The surface this nanobody covered was a patch of beta strands and neighboring loops, part greasy and part positively charged, on a BON domain-containing protein from an unclassified Methylobacterium. All structures here were computed, and every effect on binding was judged from those models rather than measured.

Target sequence: MPDTLGSRMDALSERRPSAYRVLLLAKTGAVIGMVRISVQDDDEAIERAKAMVDGHAVELWDGLRFIELFRPVD

Starting nanobody: EVQLAESGGGLVEPGGSLRLSCAASGRTISDYTLGWGRQAPGKQRELVATIDPGGDTEYVDSVKGRFTISRDNAKNTVYLQMNSLKPEDTAVYYCNAFQEIEDGIGDASWGQGTQVTVSS

This is the structural model for those sequences.
Amino acid sequence: MPDTLGSRMDALSERRPSAYRVLLLAKTGAVIGMVRISVQDDDEAIERAKAMVDGHAVELWDGLRFIELFRPVD
Amino acid sequence: EVQLAESGGGLVEPGGSLRLSCAASGRTISDYTLGWGRQAPGKQRELVATIDPGGDTEYVDSVKGRFTISRDNAKNTVYLQMNSLKPEDTAVYYCNAFQEIEDGIGDASWGQGTQVTVSS
Repeated sequence: MPDTLGSRMDALSERRPSAYRVLLLAKTGAVIGMVRISVQDDDEAIERAKAMVDGHAVELWDGLRFIELFRPVD
Repeated sequence: EVQLAESGGGLVEPGGSLRLSCAASGRTISDYTLGWGRQAPGKQRELVATIDPGGDTEYVDSVKGRFTISRDNAKNTVYLQMNSLKPEDTAVYYCNAFQEIEDGIGDASWGQGTQVTVSS
């Protein structure tokens, strides 16, 4: 068998490294800041983004991919 | 604190081209990741293209081969060349800038938007 596992791993690893960004939003909806987070996957990124919701909403992105908007409770 | 101002939008027929410009002020953009997003009526804003400080670009599949993002750090400006436009490209286009820093809260901004309408 040719190195099928290596080829498949190469194809999967050809994706750019994850670029998780948490955008901080003002009450007006304007972006007022960004925090880059270095985590392994969406589940960790989501937990980190949720922890940043402190009286203002945040958006979680990975490069061009929108993941979720988290709003303050209440 | 970076402020962004888009221009170049307009009405164009399907198959046409437009070049969007985004002039940045307040900060030099050389260490920012720059991008273009768009928002059609009733839809969520999507990012369609980015270019990092090293010049590496990324595009969503729906615009690959048709749109080209570029940056001119000397002019503090980012561009989006849009070719082979389709009605589904109709949206307000926003440029964005995210300051790449190692720790803490980086500067981030979206522009006011420029309307692109693709209609026969």

Numbering runs sequentially along each chain, not by an antibody scheme. Each round edited the best nanobody so far, called the reference, and was compared with it.

## Round 1: Q99N, G104S, G106N

All three edits fell in CDR3. Gln99 and Gly104 only grazed target Met34, with Gly104 also near Val35, while Gly106 made a backbone-to-backbone hydrogen bond with Met34.

Predicted binding went down, and the starting design remained the reference. The variant could not be placed reliably on the target. Glycine allows backbone angles that other residues resist, so losing it may have strained the loop.

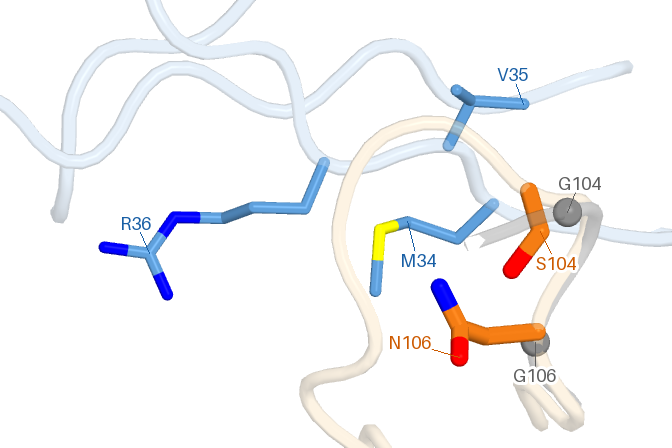
G106N and G104S near target Met34, Val35 and Arg36, with old side chains in gray, new ones in orange and target residues in blue. Dashes in these pictures mark polar contacts in a single prediction; a bond that most other predictions lack is treated as absent in the text.

## Round 2: T57I, G104E

Thr57 in CDR2 had no lasting contact with the target, and Gly104 skimmed target Met34 and Val35.

For this variant, predicted affinity improved, and it became the reference. Neither new side chain added a contact, but the surrounding loop did: Glu100 packed against target Met34, Ile101 bonded backbone to backbone with Arg36, and Glu102 hydrogen-bonded to Ser38. Meanwhile, Phe98 lost target Arg21 and Ile105 lost Gly33. CDR3 probably settled differently along the strand, though neither edit could be credited alone.

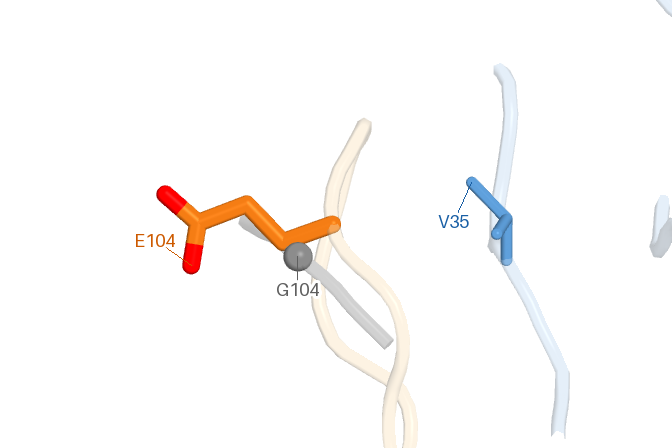
G104E beside target Val35.

## Round 3: T33A, E100W, E104R

Thr33 in CDR1 brushed target Arg21. Glu100 formed salt bridges with target Arg21 and Arg36 and leaned on Met34, while Glu104 lay at the fringe of the interface.

These edits were expected to lower affinity sharply and were dropped. No dependable complex emerged. Removing acids and adding an arginine plausibly spoiled the charge match with this basic patch.

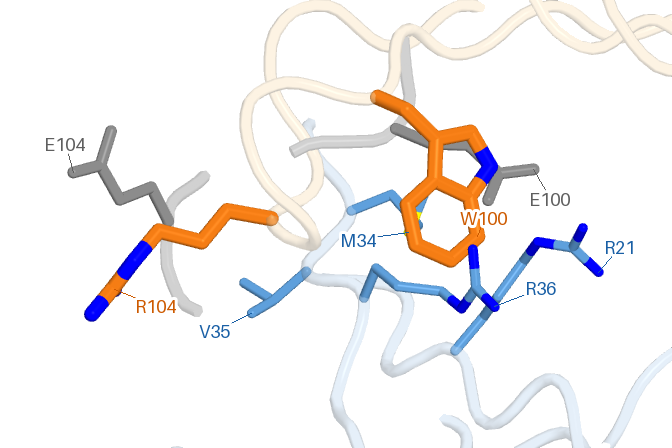
E100W and E104R, laid onto the reference pose, near target Arg21, Met34, Val35 and Arg36.

## Round 4: F98R, Q99V, E104I

Phe98 rested on target Leu23 and Met34. Gln99 and Glu104 made only glancing contact around Met34.

On this prediction, the edits would make binding much weaker, so the reference stood. The binding position was left uncertain. Arg98 would bring positive charge to a greasy spot near target Arg21, which made it a suspect, if not the only one.

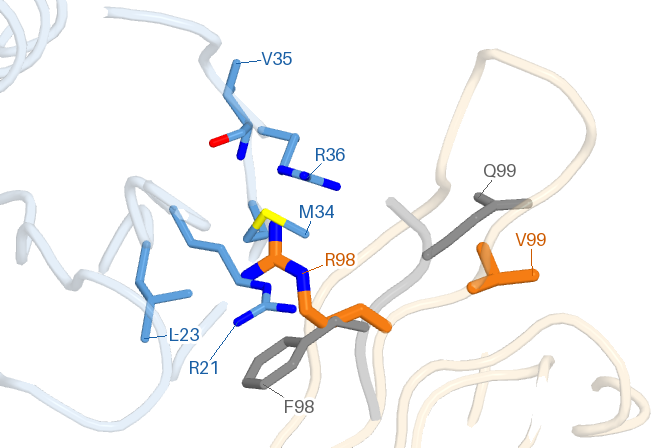
F98R and Q99V, overlaid on the reference pose, with target Arg21, Leu23, Met34 and Arg36.

## Round 5: E100D, I101V

Both edits shortened a side chain by one carbon. Glu100 bridged target Arg21 and Arg36 and touched Met34, and Ile101 held Arg36 through the backbone.

Modelled binding went down steeply, and neither edit was kept. Yet Asp100 retained both salt bridges, trading its packing on Met34 for packing on Arg36, and Val101 retained the backbone bond. Shorter reach may have worsened the geometry, but the contacts did not explain so large a loss.

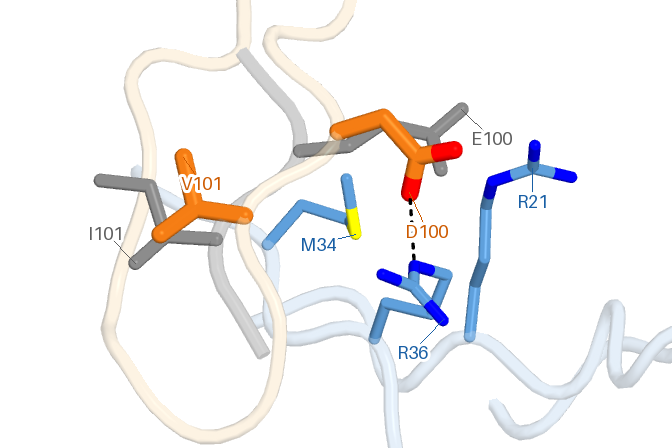
E100D and I101V with target Arg21, Met34 and Arg36.

## Round 6: Y59E, F98L

Tyr59 in CDR2 lay lightly against target Leu64, and Phe98 covered Leu23 and Met34.

For this variant, computed affinity declined, leaving the reference unchanged. Glu59 stayed peripheral, while Leu98 held target Met34 but no longer reached Leu23. Thinner nonpolar coverage was a possible cause, although Y59E could have contributed.

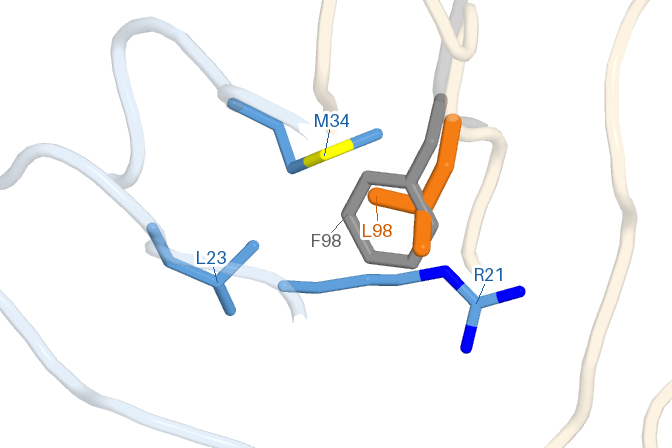
F98L among target Arg21, Leu23 and Met34.

## Round 7: E100P, I101V, G106N

Glu100 paired with target Arg21 and Arg36, and the backbones of Ile101 and Gly106 bonded to Arg36 and Met34 respectively.

The edits were expected to lower affinity greatly and were discarded. The model found no convincing placement. Proline has neither a charge nor a backbone NH, so it probably cost the salt bridges and may have distorted the loop.

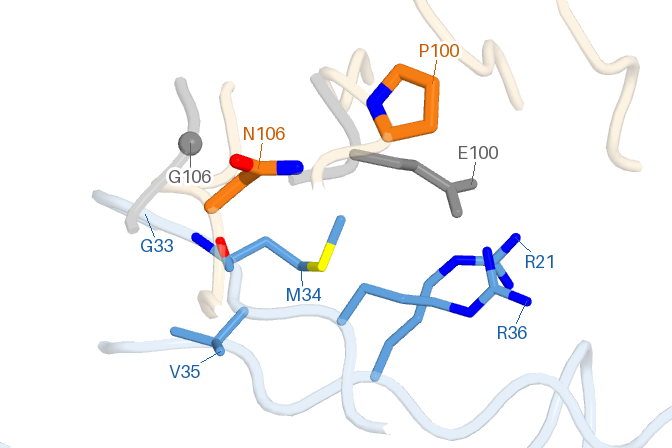
E100P and G106N, superimposed on the reference pose, near target Arg21, Met34 and Arg36.

## Round 8: E58W, E102Y

Glu58 in CDR2 packed against target Leu64, and Glu102 hydrogen-bonded to Ser38.

On this prediction, binding would be far weaker, and the pair was set aside. With the pose in doubt, no new contacts could be read. Bulky rings may have fitted poorly, and losing both acids may have reduced attraction to the target's arginines.

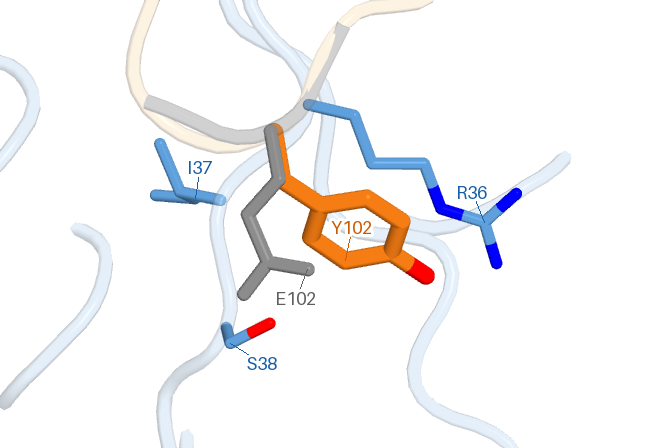
E102Y beside target Arg36, Ile37 and Ser38.

## Round 9: I101V, I105E, G106W

Ile105 sat on target Leu24 and Val35, while Ile101 and Gly106 made backbone bonds to Arg36 and Met34.

Predicted binding fell a long way, so the reference held. The complex was too uncertain to interpret. Glu105 would press a charge against nonpolar residues, and Trp106 would add great bulk where the backbones met; either could have been responsible.

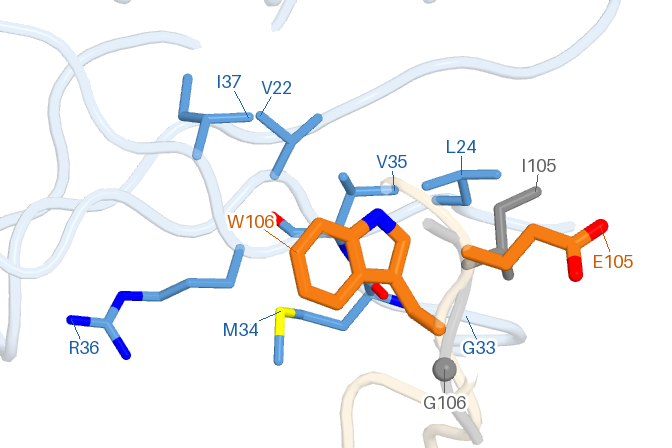
G106W and I105E, laid onto the reference pose, around target Leu24, Met34, Val35 and Arg36.

## Round 10: E102W, G106F

Glu102 supplied the hydrogen bond to target Ser38, and Gly106 the backbone bond to Met34.

For this variant, modelled affinity declined severely, and it was abandoned. No trustworthy arrangement was found. Every variant replacing Gly106 had lost ground, suggesting a need for glycine, although each carried other edits too.

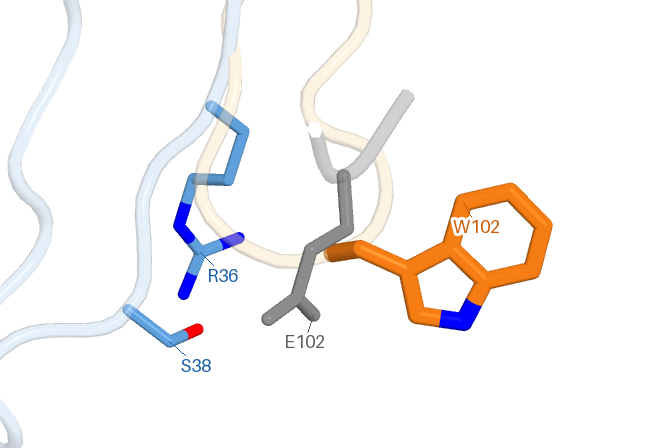
E102W, overlaid on the reference pose, next to target Arg36 and Ser38.

## Round 11: F98Y, I105L, A108I

Phe98 contacted target Leu23 and Met34, Ile105 contacted Leu24 and Val35, and Ala108 lay against Gly33 and Met34.

These edits were expected to lower affinity substantially and were not retained. Despite the mild chemical changes, the nanobody had no well-defined position. An added hydroxyl and altered branching may together have disturbed the packing around target Met34.

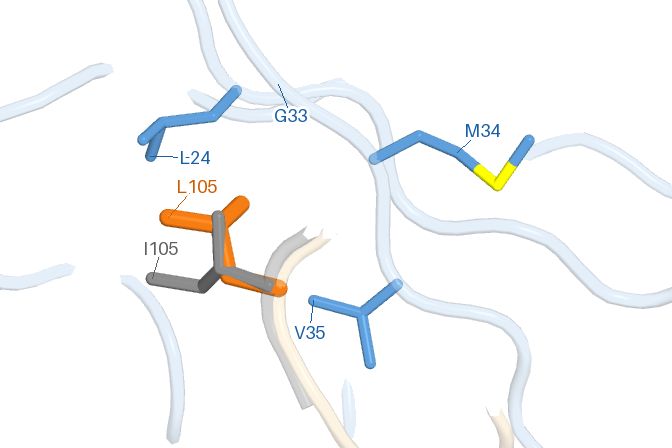
I105L near target Leu24, Gly33, Met34 and Val35.

## Round 12: D103E, I105Y, S109M

Asp103 made a backbone bond with target Arg36 and a salt bridge with Arg48 on a helix. Ile105 packed on Leu24 and Val35, and Ser109 had no consistent partner.

On this prediction, binding would be much weaker, so nothing was carried forward. The docking was unreliable. Tyr105 may have been too large, or the longer acid may have shifted the loop.

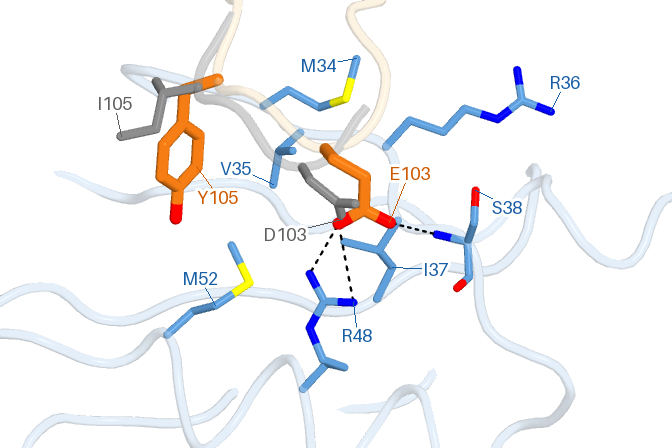
I105Y and D103E with target Val35, Arg36, Ser38 and Arg48.

## Round 13: F98M, I101R, I105T

Phe98 lay over target Leu23 and Met34, Ile101 bonded to the Arg36 backbone, and Ile105 covered Leu24 and Val35.

Predicted binding went up, and this became the reference. Met98 packed on target Arg21 and Met34, Arg101 preserved the backbone bond, and Thr105 kept Leu24 but not Val35. Glu102 gained packing on target Arg36 as Glu100 left Met34.

Flexible methionine and compact threonine may have let the loop seat better. Arg101 was probably tolerated near a basic patch because this position engaged through its backbone. No edit was isolated.

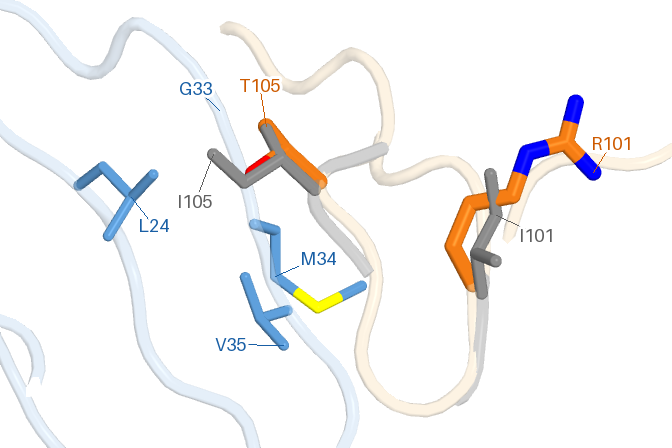
I105T and I101R, shown with target Leu24, Gly33, Met34 and Val35.

## Round 14: T33D, E100D, T105I

Thr33 grazed target Arg21, Glu100 bridged Arg21 and Arg36, and Thr105 touched Leu24.

For this variant, predicted affinity declined heavily, and the reference stayed. Asp33 gained a salt bridge to target Arg21, but Asp100 engaged only Arg36. Ile105 still touched Leu24. Met98 moved from target Arg21 to Leu23, and Glu102 gained a salt bridge to Arg36 while losing its bond to the Ser38 backbone. As in round 5, aspartate at 100 accompanied a large loss, hinting that glutamate's length mattered.

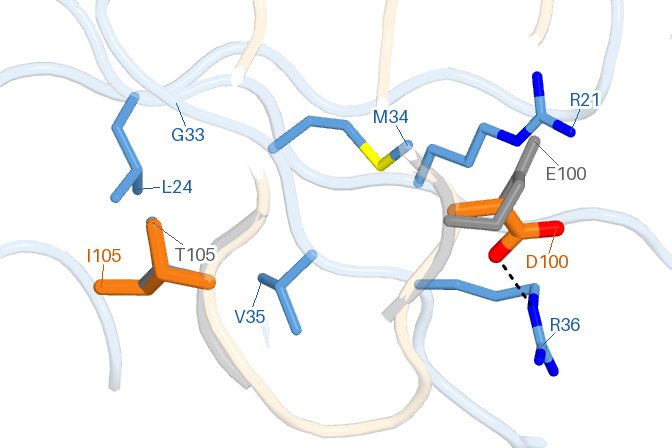
E100D and T105I near target Arg21, Leu24 and Arg36.

## Round 15: R101N, E102D, D103E

Arg101 and Asp103 both bonded to the backbone of target Arg36, and Asp103 also paired with Arg48. Glu102 packed on Arg36 and hydrogen-bonded to the side chain and backbone of Ser38.

The edits were expected to lower affinity markedly and were dropped. Asn101 and Glu103 preserved the old contacts, and Glu103 even reached the target's Ser38 backbone. Asp102, however, lost Ser38 and only brushed Arg36. Charge alone seemed insufficient at 102 without the reach.

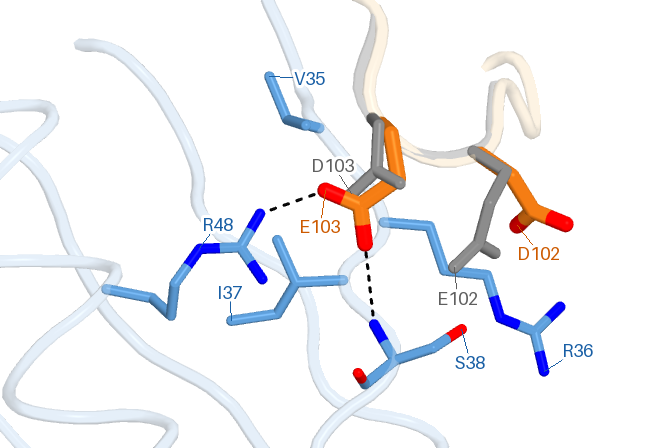
D103E and E102D beside target Arg36, Ile37, Ser38 and Arg48.

## Round 16: D31G, Y59D, A108Y

Asp31 in CDR1 had no regular target contact, Tyr59 skimmed target Leu64, and Ala108 packed on Gly33 and Met34.

On this prediction, the edits would make binding stronger, and the variant became the reference. Gly31 and Asp59 added no contacts, whereas Tyr108 spread across target Leu23, Val31, Gly33 and Met34. Glu102 also picked up target Ile37. In exchange, Leu47 lost target Trp61, Thr50 lost Leu64 and Trp110 lost Val31. The broad ring covering a nonpolar patch was the likeliest explanation, though it was not tested alone.

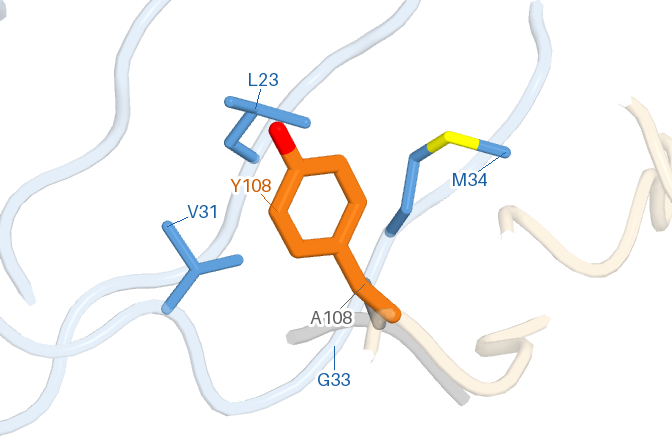
A108Y against target Leu23, Val31, Gly33 and Met34.

## Round 17: E100K, Y108Q

Glu100 held target Arg21 and Arg36, and Tyr108 covered the patch from Leu23 to Met34.

Computed binding went down drastically, and the reference was kept. No credible pose remained. Lysine would be repelled by the arginines, and glutamine would cover less nonpolar surface, so both edits may have hurt.

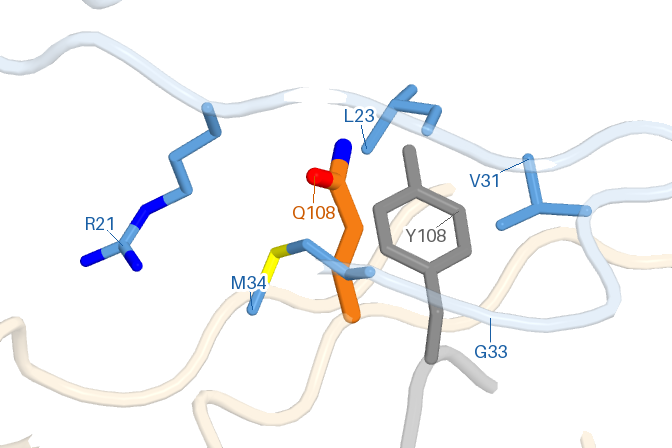
Y108Q near target Leu23, Val31, Gly33 and Met34.

## What the target wants

The best design came from round 16 and carried D31G, T57I, Y59D, F98M, I101R, G104E, I105T and A108Y. Its modelled interface was confident, and it was predicted to bind far better than the start.

Final nanobody: EVQLAESGGGLVEPGGSLRLSCAASGRTISGYTLGWGRQAPGKQRELVATIDPGGDIEDVDSVKGRFTISRDNAKNTVYLQMNSLKPEDTAVYYCNAMQEREDETGDYSWGQGTQVTVSS

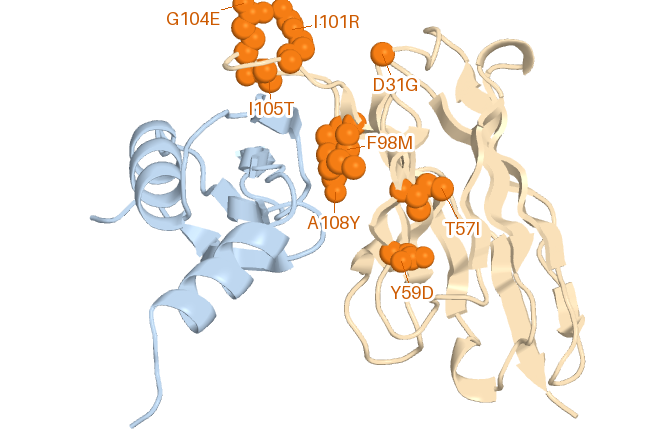
The final complex, with the target in pale blue, the nanobody in pale orange and side chains that differ from the start as orange spheres.

The predictions favored a CDR3 running along the target strand, with the backbones of Arg101 and Asp103 bonded to target Arg36 and that of Gly106 to Met34. They favored acids of particular lengths: Glu100 for target Arg21 and Arg36, Glu102 for Ser38, and Asp103 for Arg48.

For packing, they favored flexible Met98 against target Arg21 and Met34, small Thr105, which ended up on Gly33, and aromatic Tyr108 over Leu23, Val31, Gly33 and Met34. Nanobody Leu47, Glu58 and Val60 provided a second foothold around target Leu64.

Since edits always came in groups, the cautions are inferences. The predictions argued against shortening or removing the acids at 100 and 102, replacing Gly106, putting bulk or charge at 105, and placing a positive side chain at 98 or 100, facing the target's arginines.